The target was a bacterial protein containing a helix-turn-helix domain of the cro/C1 type, and the sequence used may represent only one domain of it. The binder was a nanobody, numbered sequentially along its chain rather than by an antibody convention.

Target sequence: MNPFEIGKTLKSRRQLLGVDQQSLAQLSGVSVHTLSNIESGKGNPSLLVLGRLLDALGMELKVGIRNVG

Starting nanobody sequence: QVQLVESGGGLVQPRGSLRLSCAASGFTLSTALVSWYRQAPGKEREMVSTILMVTLKTNYSDSVKGRFTISRDNAKNTVYLHMNSLKPEDTAVYYCNAKTRGQNPWGQGTQVTVSS

Computed backbone of the complex, before any changes:
């Protein structure tokens, strides 16, 4: 999963919940500037920053072993 | 007509407690981002606490962490701010805000005064 796909997924979830960027920034403790960059795929957030956004949106990050067939 | 009404403010001694209420009418809080703000005289309005009702995620400003708790009662369409260990610097008008799709009402505020 690349930064553009992650950013698009976060934005879609935020919009589904009816939350603007400023509100998500307040809830997550992540700046609006950082959030905007992440959603557009231009950011390179730490796992801590990404985790705060995921928590606020009721999402989680999972790491799995790839099955190759 | 959508409306938010704060209540529960008053005069309290240091280290005392108060519970503020934010009651909504004309819309449901069940999907809202509900926030408490405060404004002391001569200061900018600042966020105190927030809850996203859909995920139940909360956040608090550093100045109130460990002392204030935000909670909800969906049956009463109400959000509370339980304030403990109050300090003189908590003196302010406290406002409730609820953001939903297409709505962003504010209450008119409730005064909290902490004095010895």
């Amino acid at each position: 999963m690349n930064p553009f796909e992650i950013g698009k997924t976060l934005k879609s979830r935020r919009q589904l919940l009816g939350v603007d960027q400023q509100s998500l920034a307040q809830l997550s403790g992540v700046s609006v500037h950082t959030l905007s960059n992440i959603e557009s795929g231009k950011g390179n957030p730490s796992l801590l920053v990404l985790g705060r956004l995921l928590d606020a949106l009721g999402m989680e990050l999972k790491v799995g072993i790839r099955n190759v067939g | 007509q959508v409306q938010l009404v704060e209540s529960g403010g008053g005069l309290v001694q240091p280290r005392g407690s108060l519970r503020l209420s934010c009651a909504a009418s004309g819309f449901t809080l069940s999907t809202a981002l509900v926030s408490w703000y405060r404004q002391a005289p001569g200061k900018e309005r600042e966020m105190v606490s927030t809850i996203l009702m859909v995920t139940l995620k909360t956040n608090y400003s550093d100045s109130v962490k460990g002392r204030f708790t935000i909670s909800r009662d969906n049956a009463k369409n109400t959000v509370y701010l339980h304030m403990n260990s109050l300090k003189p610097e908590d003196t302010a008008v406290y406002y409730c805000n609820a953001k939903t799709r297409g709505q962003n009402p504010w209450g008119q505020g409730t005064q909290v005064t902490v004095s010895s």

The site on the target was largely helical, comprising R13, Q15, L16, L17, S23, Q26, L27, R52, D55, A56 and L57, with G18, V19, D20, G29 and G58 in loops. All structures and changes in binding described here were computed, and none was measured. Each round mutated the best design so far, initially the starting nanobody, and mutations were carried forward only where stated.

The first round combined T55A and N59H in the nanobody's CDR2. T55 had hydrogen-bonded to the backbone of target A56 and touched L57 and G58, while N59 had bonded to the backbone of target Q26 and touched L27. With both mutations in the sequence, predicted affinity was lower. The variant could not be placed reliably. Alanine lacks threonine's hydroxyl, so a lost hydrogen bond may have contributed, although histidine could also have been responsible.

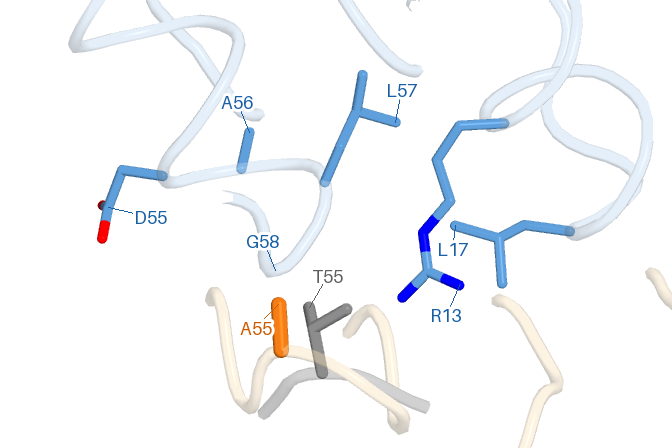
T55A is shown near target A56, L57 and G58, with the old side chain in gray, the new one in orange and target residues in blue. Each close-up shows one of several predicted models, with close polar atoms joined by dashes; the text follows the consensus of the predictions, so the two can differ.

The second round paired L33W in CDR1 with K57Q in CDR2. L33 had rested against target S23, and K57 against target L27, D55 and A56. The predicted effect on binding was severely detrimental, and no dependable complex emerged. Tryptophan may have been too broad for its space, or glutamine may have covered its patch less well.

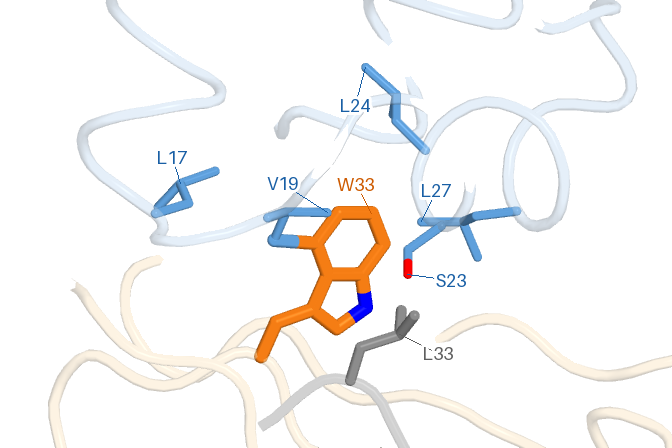
L33W is shown beside target V19, S23 and L27.

The third round introduced L52V and T58S in CDR2. L52 had lain against target V19 and L27, whereas T58 had only grazed L27. Swapping in the pair left a much weaker predicted binder of uncertain orientation. The shorter valine may have failed to span the two hydrophobic target residues, though it was not tested alone.

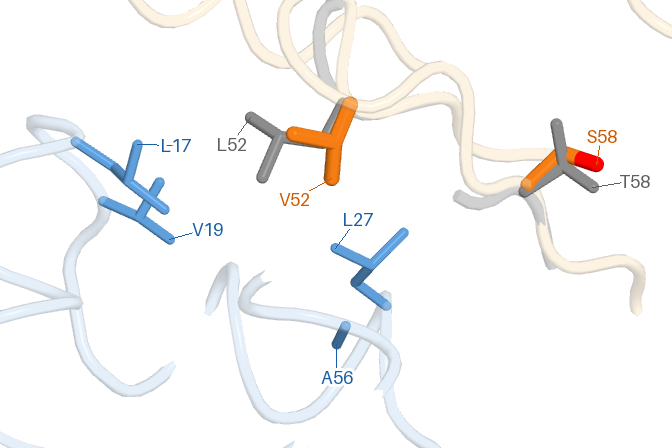
L52V and T58S are shown near target V19 and L27, with the variant superimposed on the earlier design's pose.

The fourth round made the single CDR2 mutation T50Y, replacing a threonine in contact with target L27. This binder was predicted to be a far weaker hit than the best design so far. Its placement was unresolved, but the result suggested that there was too little room here for an aromatic ring.

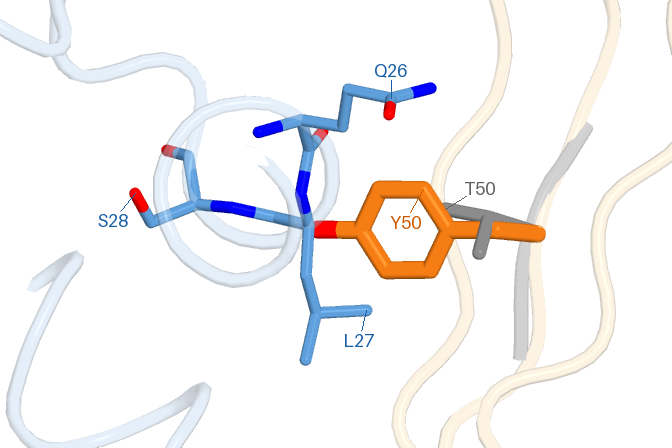
T50Y is shown near target Q26 and L27, with the variant superimposed on the earlier design's pose.

The fifth round combined V54Y and K57N in CDR2, where V54 had touched target L17, and K57 target L27, D55 and A56. Judged against the best design so far, the variant's modelled hold was looser. Without a trustworthy structure, crowding by the tyrosine could not be distinguished from the shorter reach of asparagine.

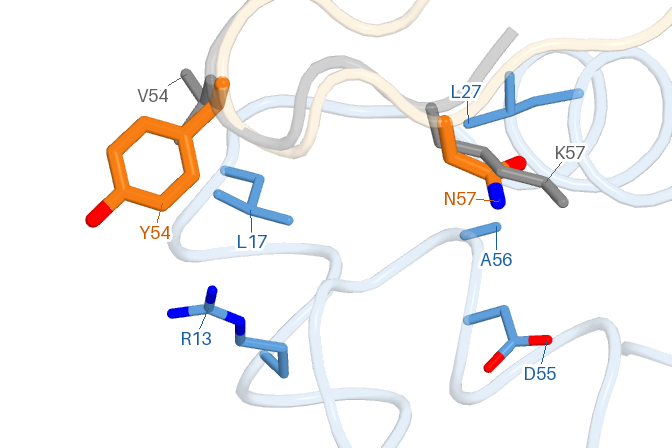
V54Y and K57N are shown with target L17, L27, D55 and A56.

The sixth round tested L33N alone, exchanging the leucine beside target S23 for a small amide. Predicted binding went down sharply, and the model settled on no clear arrangement. The position probably needed nonpolar surface that asparagine could not supply.

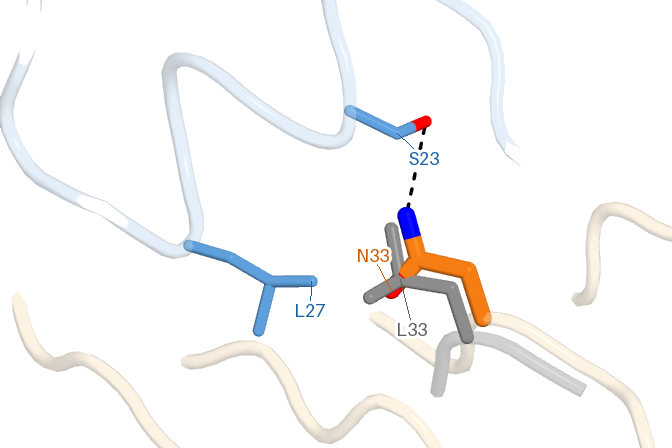
L33N is shown beside target S23 and L27.

The seventh round brought together T50N, L52S and the CDR3 mutation R101Y. T50 had contacted target L27, L52 target V19 and L27, and R101 target G18. Once all three were present, computed affinity was much lower and the binding mode uncertain. Placing two polar side chains against a hydrophobic patch was a plausible cause, but the contribution of R101Y was unknown.

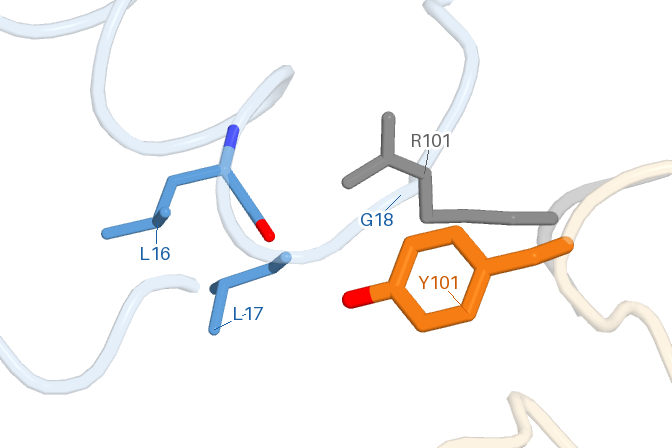
R101Y is shown near target L16, L17 and G18, with the variant superimposed on the earlier design's pose.

The eighth round made T31H and L33I in CDR1 and V54L in CDR2. T31 had brushed target L17, V54 had lain against it, and L33 had met target S23. The effect on predicted binding was unfavorable, with no reliable geometry to interpret. Both aliphatic exchanges preserved hydrophobicity, so their altered shapes, or the added histidine, may have mattered.

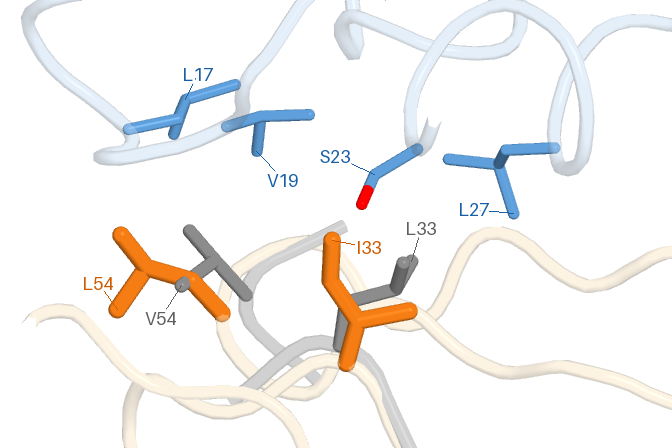
L33I and V54L are shown with target L17, S23 and L27.

The ninth round paired L52R with T55V. L52 had covered target V19 and L27, and T55 had bonded to the backbone of target A56 beside L57 and G58. These substitutions left a far weaker binder in the prediction, and its position was ill defined. Arginine brought charge to a nonpolar contact and valine removed a hydrogen-bonding group, either of which could have been costly.

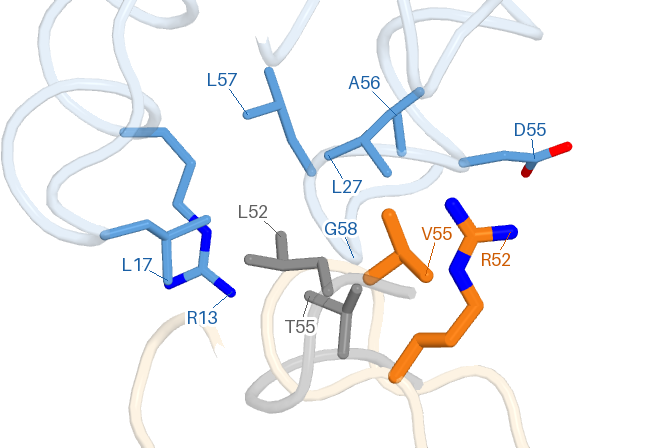
L52R and T55V are shown with target L27, A56, L57 and G58.

The tenth round tested T50D, again replacing the threonine next to target L27. The resulting binder was a weaker predicted hit than the best design so far and could not be docked with assurance. Aspartate is close to threonine in size, so the likely difficulty was stripping water from a charge beside a leucine.

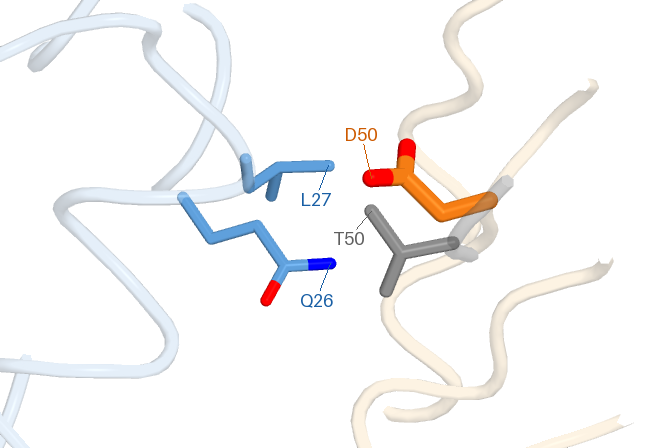
T50D is shown beside target Q26 and L27.

The eleventh round combined T50A and L52A, shortening two side chains that had touched target L27 and, in the case of L52, V19. Relative to the best design so far, still the starting nanobody, the computed hold was much looser. No credible complex was obtained, and the two methyl groups probably left too much of the patch uncovered.

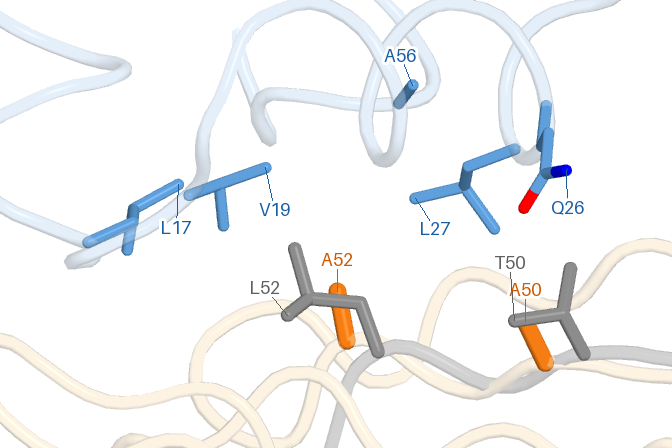
T50A and L52A are shown with target V19, Q26 and L27.

The twelfth round introduced K57Y alone, at the lysine lying across target L27, D55 and A56. Predicted binding went up, and the mutation was carried forward. Tyrosine touched the same three residues, while the nanobody's N59 lost its backbone hydrogen bond to target Q26 and its contact with L27. A flat, rigid ring may have fitted this surface better than a flexible chain, enough to outweigh those losses.

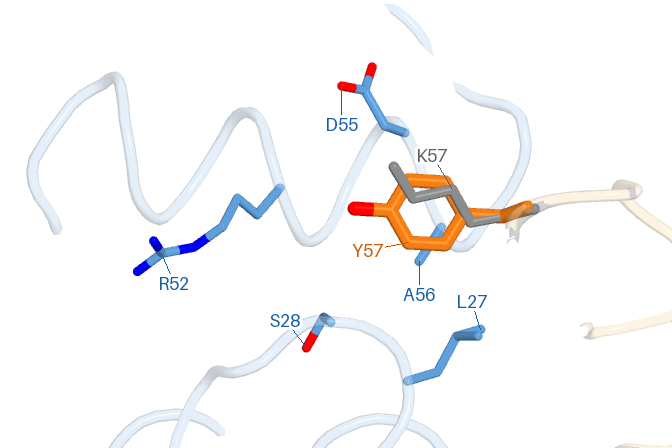
K57Y is shown with target L27, D55 and A56.

The thirteenth round tested L52R by itself on the K57Y design, replacing the leucine against target V19 and L27. With arginine in the sequence, predicted affinity was far lower, and the variant had no well-supported placement. This mutation was therefore damaging on its own, presumably because a long, charged side chain did not suit the hydrophobic patch.

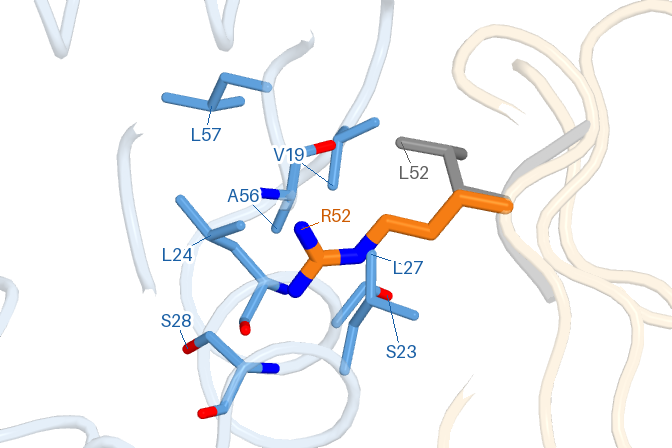
L52R is shown near target V19, L27 and A56, with the variant superimposed on the earlier design's pose.

The fourteenth round made Y57R, replacing the tyrosine that touched target L27, D55 and A56. The modelled effect on binding was detrimental. Arginine retained contact with D55 and A56 but lost L27, and formed no salt bridge with D55. Covering the target's leucine thus appeared more valuable than offering a positive charge to its aspartate.

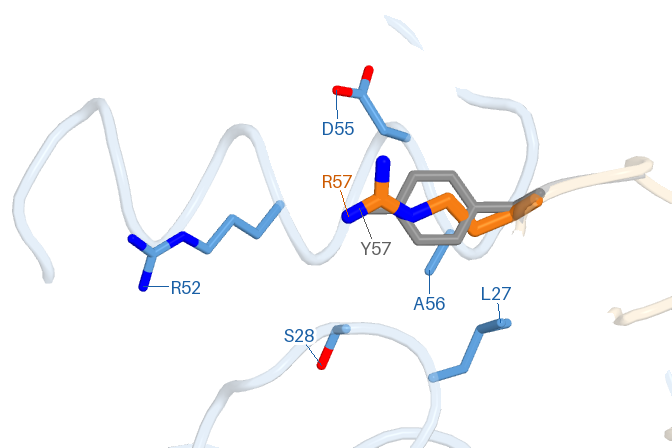
Y57R is shown with target L27, D55 and A56.

The fifteenth round combined L52I and Y57L. Both original side chains had met target L27, with L52 also reaching V19, and Y57 reaching D55 and A56. Swapping them left a much weaker predicted binder whose orientation was in doubt. Hydrophobicity alone was apparently insufficient, although the altered branching at position 52 could not be separated from the lost ring at 57.

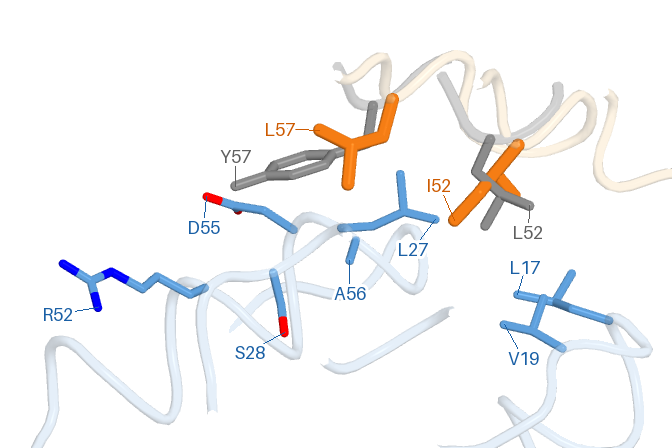
L52I and Y57L are shown with target V19, L27, D55 and A56.

The sixteenth round paired L33Y with V54E. In the K57Y design, L33 had touched target S23 and L27, and V54 target L17. This binder was predicted to be a stronger hit than the best design so far, and both mutations were kept. Y33 preserved the leucine's contacts and added hydrogen bonds to target Q26 and the backbone of S23, while E54 still lay against L17. Elsewhere on the nanobody, framework M47 came into contact with Q26 and N59 regained its interactions with Q26 and L27, but S35 lost a hydrogen bond to Q26. Tyrosine's combination of ring and hydroxyl offered a plausible explanation, though neither mutation was isolated.

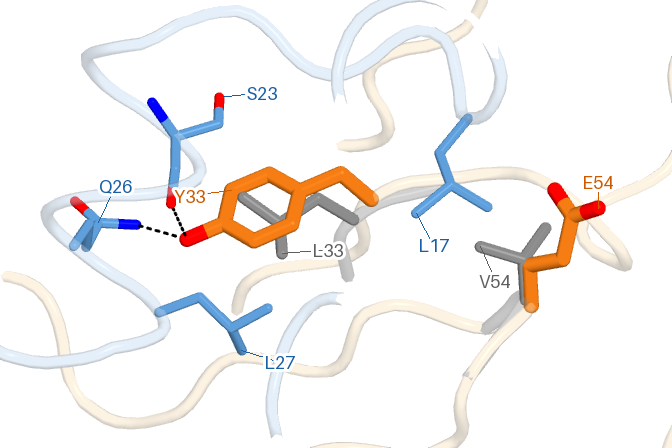
L33Y and V54E are shown with target L17, S23, Q26 and L27.

The seventeenth round made M53V, L56D and T58S in CDR2. Neither M53 nor L56 had engaged the target consistently, and T58 had only skimmed target L27. Judged against the best design so far, the predicted hold was firmer, and all three were retained. V53 and D56 likewise made no lasting contact, and S58 remained marginal, so the contacts did not explain the gain. An effect on loop conformation was possible.

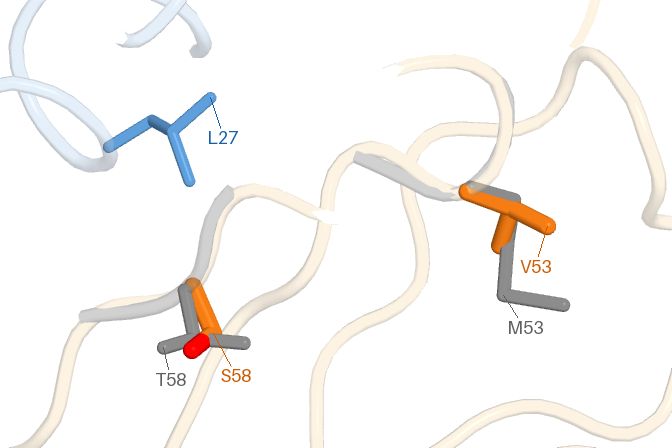
M53V and T58S are shown with target L27.

This variant was the best overall, carrying L33Y, M53V, V54E, L56D, K57Y and T58S. It was predicted to bind far better than the starting nanobody, through a confidently modelled interface.

Final nanobody sequence: QVQLVESGGGLVQPRGSLRLSCAASGFTLSTAYVSWYRQAPGKEREMVSTILVETDYSNYSDSVKGRFTISRDNAKNTVYLHMNSLKPEDTAVYYCNAKTRGQNPWGQGTQVTVSS

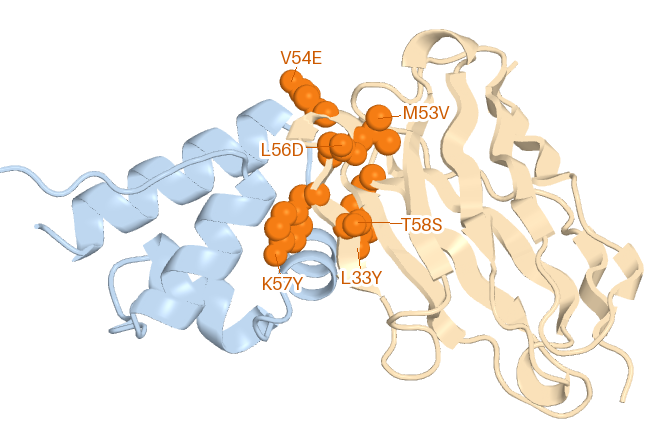
The final complex is shown with the target in pale blue, the nanobody in pale orange and the side chains that differ from the start as orange spheres.

Taken together, the predictions favored close coverage of target V19 and L27, bordered by hydrogen bonds. On the nanobody, they favored leucine at 52 against that pair, tyrosine at 57 across target L27, D55 and A56, and a small, uncharged threonine at 50, which finally lay against target Q26. Tyrosine at 33, bonding to target S23 and Q26, and glutamate at 54, against target L17, were favored as a pair.

The final model also retained the nanobody's T55, bonded to the backbone of target A56, and N59, bonded to that of target Q26 and L27. In CDR3, K99 formed a salt bridge with target D20 and a hydrogen bond with S23, while R101 bonded to the backbone of target Q15 and L16. None of these four was mutated alone, so their polar side chains were supported chiefly by the modelled contacts.

The predictions argued against arginine at nanobody position 52, tyrosine or aspartate at 50, asparagine at 33, and arginine in place of tyrosine at 57. Every variant that shortened or reshaped the nanobody's L52 also had much weaker predicted binding, albeit always alongside other mutations, making that leucine a residue to preserve.